User: The target is a DUF2513 domain-containing protein from Lactococcus, and the binder is a nanobody.

Target: MELTHNCALDIMLYLETNLKLNGNIDSVKLVKALNRYSETYVLYNISQLLNSGYISALALETLASTAYIITDITPAGHAYINDH

Starting design: EVQLLESGGGEVQPGGSLRLSCAASGFTFSSYGMSWYRQAPGKQREWVSTILSDGTTLYAESVKGRFTISRDNAKNTLYLQMSSLRAEDTAVYYCAKAESIRISPNIRRVTIDYWGQGTLVTVKP

Predicted starting complex, target first:
């Protein structure tokens, strides 16, 4: 599986701008903010950023799905942003 | 043996405030995360807020800036301070014991293993 360059970067830039110290941003808010991409595509890129260790999150389980509550950009995530 | 008992619900006007409490027993309270959920009539139960054992607080977007979760480990009590209440906040509020499992260095999975009976909050239109 691979990170999709444009969407993954757009997610990271959104988080860099909007994720405050001791705050959180959930995957629903990201899907709405990045509505130029489909919901499925945004969720796929969130999962890939998590698996790559670029962001930290709680996976809040529901009956139908898992919601991600993003709490941090990791040092590797910041490096990713700086290299692009 | 785990018991969670909510209190503090009631009727309030829009813009008003309420403080919910949840008395916990039957487990080492300070070692676990705690959550508030709510369920409006005819809707699925939805997450409101979580406080982790390390004190980290997390909020659903719909309540950010209006609700504050806290805990008193000496009293085994979880709190939810609600302010600027709206009609949309009308629901049964549930205290929940969270089970947190780190599945990777950057991901924690949070599930609920015990629920309280709930306390009703009614915000009059």
């Amino acid at each position: 599986m691979e990170l999709t360059h444009n969407c993954a970067l757009d997610i990271m830039l959104y988080l860099e701008t909007n994720l405050k110290l001791n705050g959180n941003i959930d995957s629903v808010k990201l899907v709405k903010a990045l509505n130029r991409y489909s919901e499925t595509y945004v969720l796929y890129n969130i999962s890939q950023l998590l698996n790559s260790g670029y962001i930290s999150a709680l996976a809040l389980e529901t009956l139908a799905s898992t919601a991600y509550i993003i709490t941090d950009i990791t040092p590797a995530g910041h490096a990713y942003i700086n290299d692009h | 043996e785990v018991q969670l008992l909510e209190s503090g619900g009631g009727e309030v006007q829009p813009g008003g405030s309420l403080r919910l409490s949840c008395a916990a027993s039957g487990f080492t309270f300070s070692s676990y995360g705690m959550s508030w959920y709510r369920q409006a009539p005819g809707k699925q139960r939805e997450w409101v807020s979580t406080i982790l054992s390390d004190g980290t607080t997390l909020y659903a977007e719909s309540v950010k800036g209006r609700f504050t979760i806290s805990r008193d480990n000496a009293k085994n009590t979880l709190y939810l301070q609600m302010s600027s209440l709206r009609a949309e906040d009308t629901a049964v509020y549930y205290c929940a014991k969270a089970e947190s499992i780190r599945i990777s260095p950057n991901i924690r999975r949070v599930t609920i293993d015990y629920w309280g009976q709930g306390t009703l909050v009614t915000v009059k239109p």

How does the nanobody sit on the target?

Advisor: Its CDR3 runs along a target strand, with binder N106, R108 and V110 making backbone hydrogen bonds to target A57, A59 and E61. Binder I107 rests on target L50, binder V110 covers target L58 and L60, and binder R109 forms a salt bridge with target E61.

Nearby, framework W47 lies against target L60 and I69, CDR2 meets target N24 and L58, and framework E61 pairs with target K29. Both chains have an L58 and an E61, and numbering is sequential, with no antibody scheme. All structures and binding changes here are computed predictions, not measurements.

User: What does L52→Y/T111→S do?

Advisor: Predicted binding stays about the same. In CDR2, Y52 only grazes target L58, while the smaller serine in CDR3 keeps little of threonine's contact with target E61. The start remains the working design, against which mutants are compared.

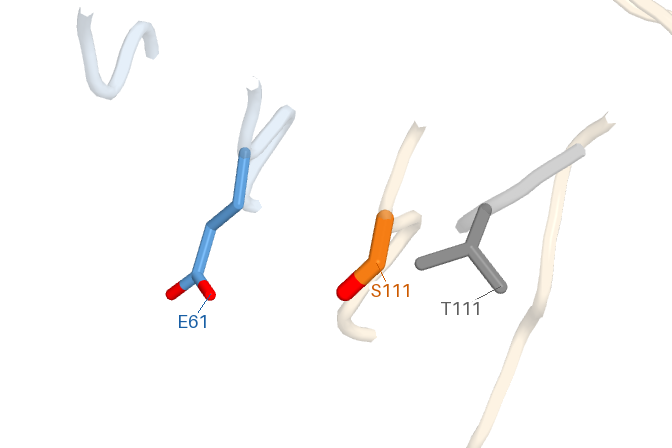
T111→S beside target E61, with the old side chain gray, the new one orange and target residues blue. Only one of the repeated predictions is pictured each time, with dashes for its possible hydrogen bonds; the text follows the consensus of the predictions, so the two can differ.

User: And I107→D/V110→I, in CDR3?

Advisor: This mutant is predicted to impair binding. Both positions keep their partners, but D107 puts a negative charge against the nonpolar target L50. That mismatch is a plausible cause, though the swaps come together.

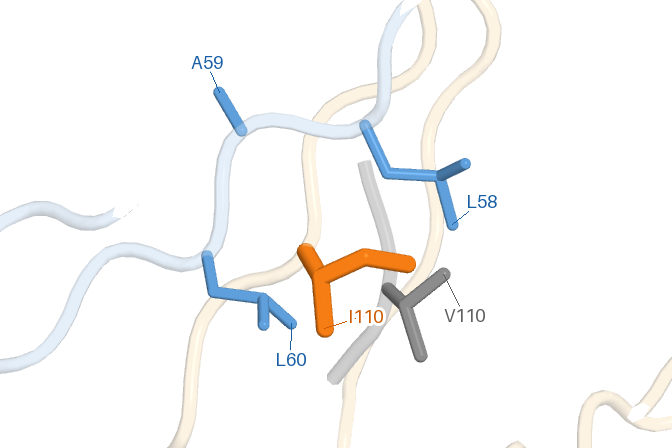
V110→I with target L58, A59 and L60.

User: What about L52→F/V110→W?

Advisor: The pair is expected to impair binding. F52 gains contact with target L58, while the binder's own L58 shifts from that residue to target T71. W110 keeps valine's contacts, so its bulk may be crowding the site, but its effect is not isolated.

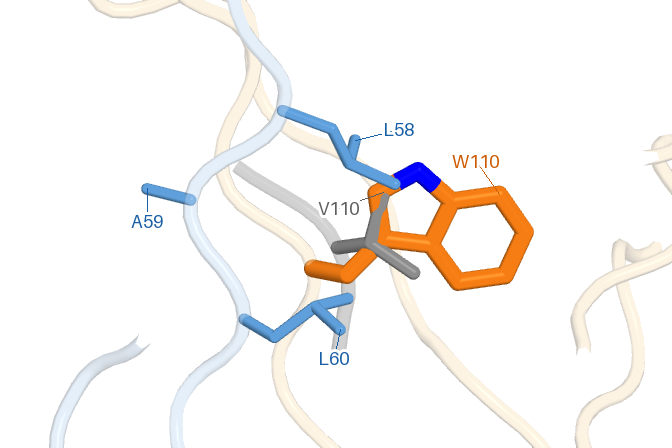
V110→W with target L58, A59 and L60.

User: How does T111→A fare?

Advisor: No real change in binding is predicted. Alanine only brushes target E61, whose backbone gains a hydrogen bond to binder I112. The threonine side chain seems dispensable.

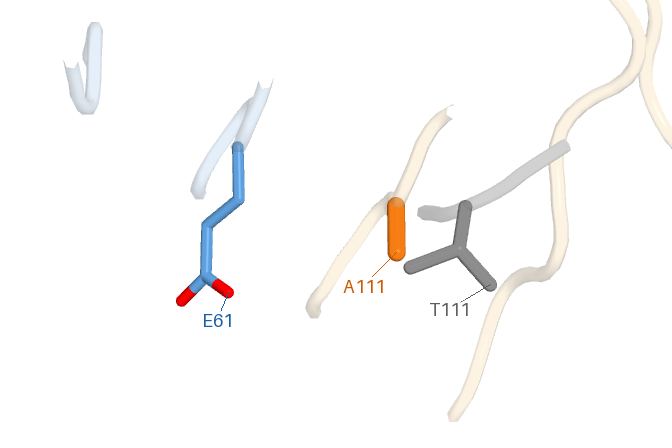
T111→A beside target E61.

User: And R109→I/T111→Y?

Advisor: Modelled binding holds level. Isoleucine gives up the salt bridge to target E61, tyrosine leans on that glutamate, and binder I112 engages target E61 and T62. Either the salt bridge matters little or the new contacts offset its loss.

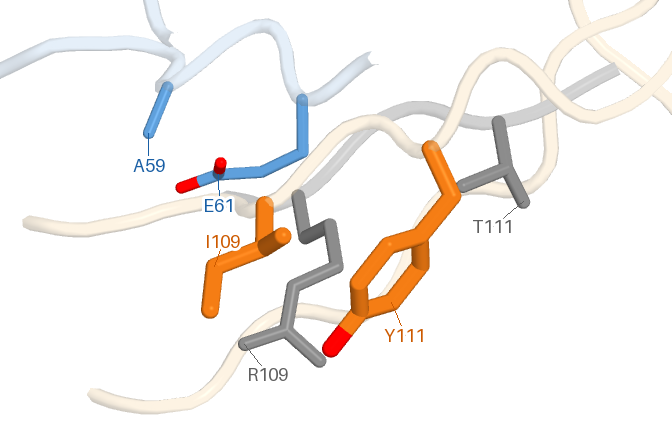
R109→I/T111→Y with target A59 and E61.

User: What does V110→I do alone?

Advisor: It leaves predicted binding essentially unchanged. Isoleucine, branched and nonpolar like valine, covers target L58 and L60 and keeps the backbone bonds. This points to I107→D as the liability in the earlier pair.

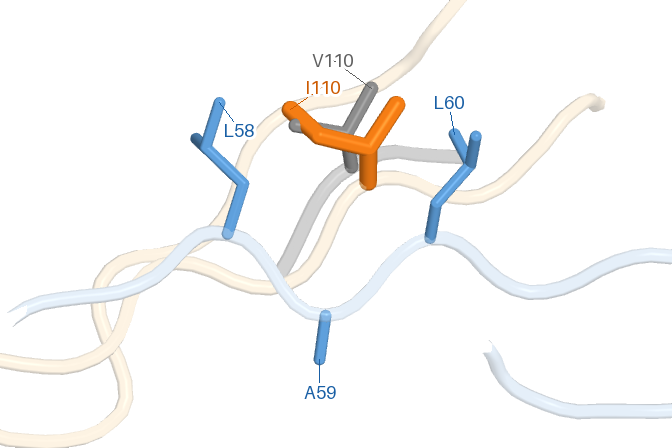
V110→I next to target L58, A59 and L60.

User: What about Y59→Q/N106→L?

Advisor: Binding is predicted to be much the same. In CDR2, Q59 keeps a backbone bond to target N24. Binder L106 loses asparagine's side-chain hydrogen bonds to the backbone of target L50 and I55, but lies against target G53, S56 and T74, perhaps an even trade.

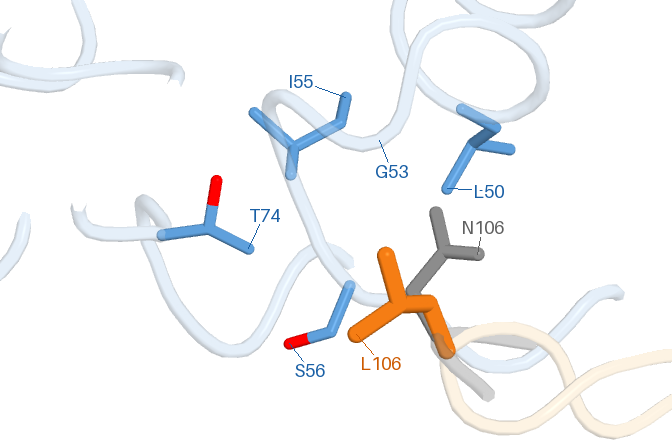
N106→L among target L50, G53, I55, S56 and T74.

User: And L58→F, in the binder's CDR2?

Advisor: This swap is predicted to improve binding, and the mutant becomes the working design. Leucine touches target N24 and L58, whereas phenylalanine sits on target L58 and I69, a more hydrophobic pairing that may suit its ring. Contacts also shift elsewhere, with framework Y37 reaching target T62, so the gain need not be purely local.

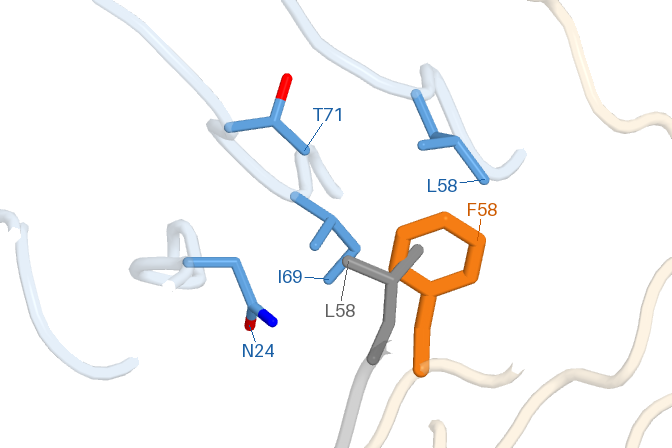
Binder L58→F with target N24, L58, I69 and T71.

User: What does Y59→T/T111→A do from there?

Advisor: It is predicted to improve binding, and both swaps are carried forward. Positions 59 and 111 only skim the target before and after, so their contacts do not explain it, though binder W47 now meets target D26. T111→A is neutral in the starting design, which hints that position 59 matters more.

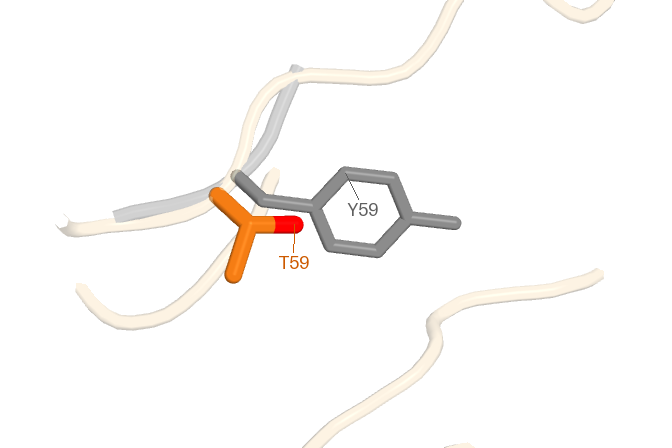
Y59→T, with no target residue close enough to be drawn.

User: How about F58→S/I107→W?

Advisor: Computed binding hardly moves. Serine gives up most of the ring's contact with target L58 and I69, while tryptophan spreads beyond target L50 to A57 and A59. A loss and a gain may cancel, or both may be small.

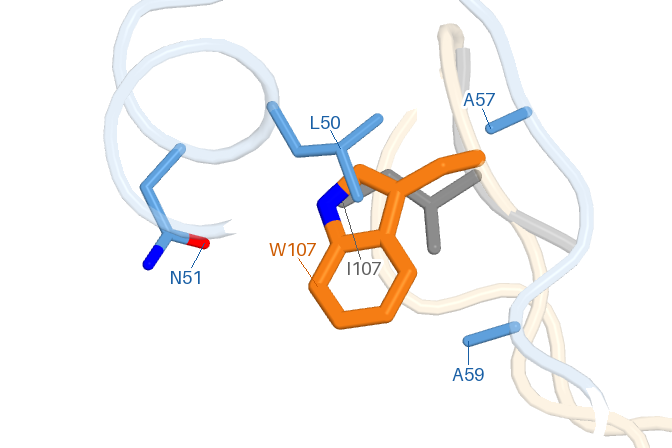
I107→W with target L50, N51, A57 and A59.

User: And F58→L alone?

Advisor: The reversal is predicted to make little difference to binding. Here leucine reaches both target L58 and I69, and binder T59 and E61 gain hydrogen bonds to target N24. Phenylalanine's advantage apparently depends on the surrounding sequence. The working design keeps F58.

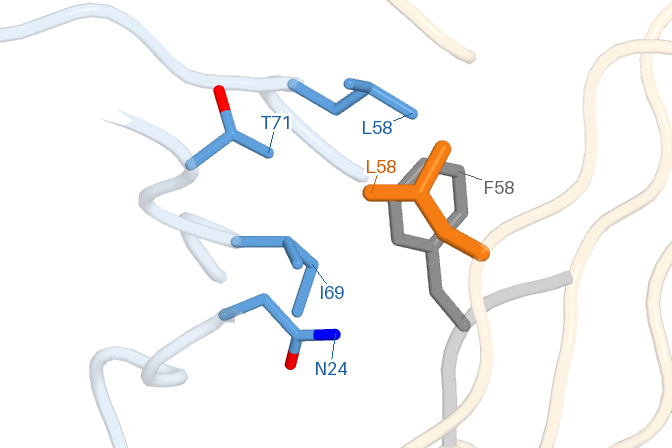
Binder F58→L with target N24, L58, I69 and T71.

User: What about T59→S?

Advisor: Expected binding is about equal. Threonine is at the fringe of target N24 and D26, and serine only just reaches D26, so the missing methyl group probably contributes little.

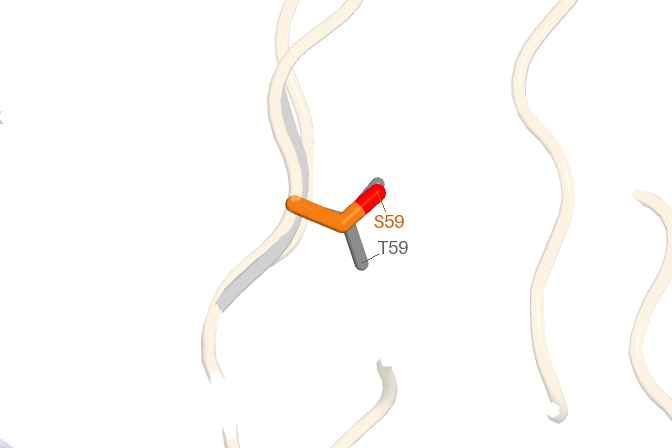
T59→S, with no target residue near enough to show.

User: What happens with I107→L/V110→R?

Advisor: This mutant is predicted to impair binding severely. It cannot be placed reliably on the target, so its contacts are unknown. I107→L is conservative, while V110→R brings a long, charged side chain to where valine covers target L58 and L60, making arginine the likelier cause.

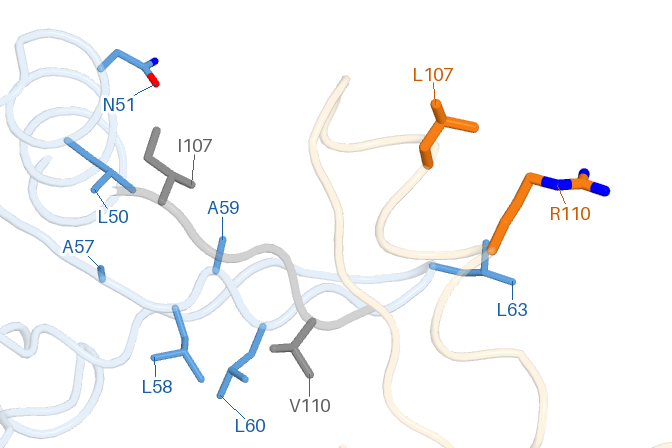
I107→L/V110→R laid onto the working design's pose, with target L50, N51, A57, L58, A59, L60 and L63.

User: And N106→D/R108→Y?

Advisor: Together they are predicted to impair binding. D106 bonds to target S56 but loses the hydrogen bonds to the backbone of target L50 and I55, as aspartate lacks asparagine's donor group. Y108 keeps arginine's contacts. Since leucine at 106 loses those bonds without an evident penalty, the new charge or the ring at 108 is more suspect.

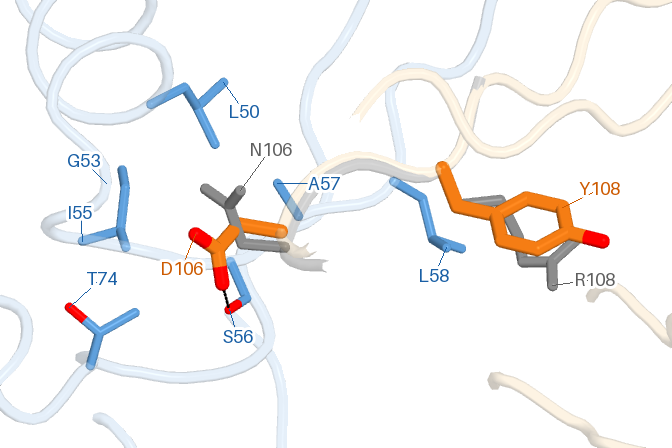
N106→D/R108→Y with target L50, G53, I55, S56, A57, L58 and T74.

User: How does R108→T/V110→W fare?

Advisor: It is expected to impair binding greatly. The backbone pairing and contacts with target L58 and L60 persist, leaving the drop unexplained. Both mutants carrying W110 lose ground, which suggests the ring is too large, although T108 may contribute.

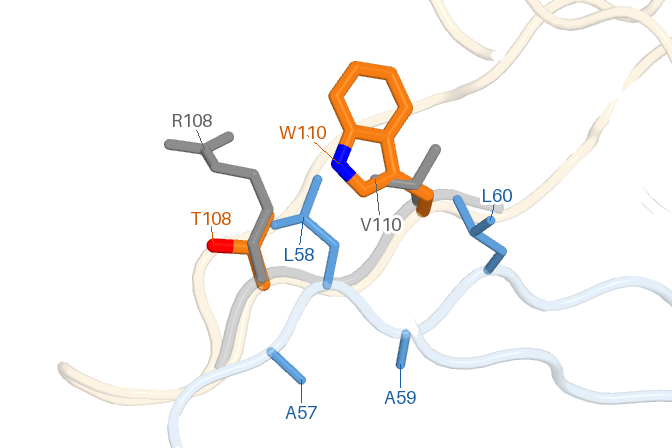
R108→T/V110→W with target A57, L58, A59 and L60.

User: What about I107→L/R108→I?

Advisor: This pair is predicted to improve binding and joins the working design. L107 stays on target L50, and I108 keeps the backbone bonds to target A57 and A59 while resting on target L58. A nonpolar, strand-favoring isoleucine may suit that leucine better than arginine does, but neither swap is tested alone. Binder T59 and E61 also gain hydrogen bonds to target N24.

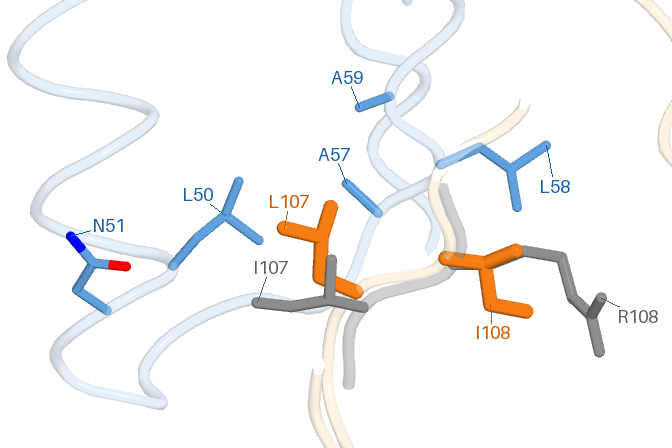
I107→L/R108→I with target L50, N51, A57, L58 and A59.

User: And A111→T?

Advisor: Predicted binding is effectively unaltered. Either residue makes only glancing contact with target E61, and A111 stays.

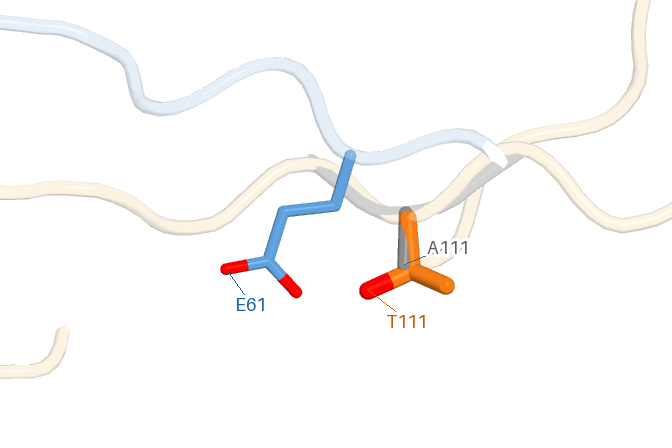
A111→T beside target E61.

User: What does F58→L/T59→Y do?

Advisor: Restoring these starting residues is predicted to impair binding sharply. Binder L58 touches target N24, L58 and I69, where phenylalanine meets target L58 and T71, and Y59 keeps the backbone bond to target N24. However, framework E61 and K64 lose their hydrogen bonds to target N24 and N22. With F58→L neutral earlier, tyrosine or the combination may be unsettling the fit against that loop.

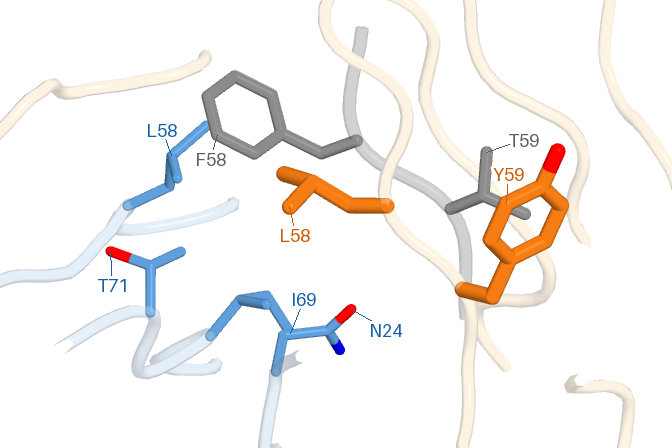
Binder F58→L/T59→Y with target N24, L58, I69 and T71.

User: Which design comes out best overall?

Advisor: The one carrying L58→F/Y59→T/I107→L/R108→I/T111→A. It is predicted to bind far better than the start, and its interface is modelled with confidence.

Final design: EVQLLESGGGEVQPGGSLRLSCAASGFTFSSYGMSWYRQAPGKQREWVSTILSDGTTFTAESVKGRFTISRDNAKNTLYLQMSSLRAEDTAVYYCAKAESIRISPNLIRVAIDYWGQGTLVTVKP

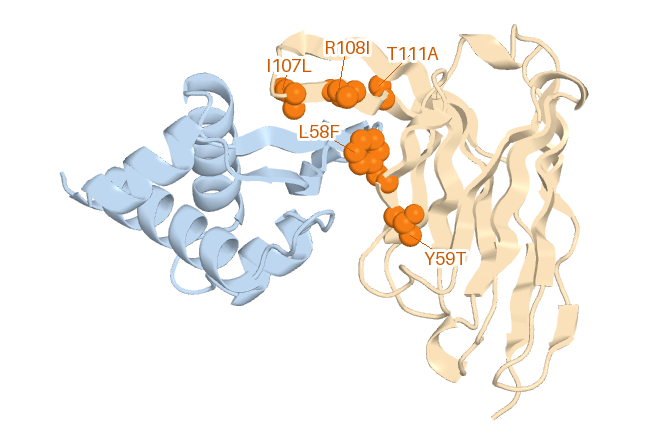
The whole final complex, with the target pale blue, the binder pale orange and side chains that differ from the start as orange spheres.

User: What does this target want from a binder?

Advisor: The predictions favor a CDR3 that pairs its backbone with target A57, A59 and E61 and covers the neighboring leucines with medium-sized nonpolar side chains. That means leucine at binder 107 against target L50, together with isoleucine at 108 against target L58, and valine or isoleucine at 110 against target L60. Uncharged asparagine or leucine appears acceptable at 106, while 109 and 111 look tolerant.

Outside CDR3, the favored design keeps W47 on target L60 and I69 and combines phenylalanine at 58 with a small threonine or serine at 59. Framework E61 and K64 hold the target loop at N24 and N22.

The predictions argue against aspartate at 107, tryptophan or arginine at 110, D106 with Y108, and binder L58 with Y59. These warnings all come from paired swaps, so they are firmer for the combinations than for any single residue.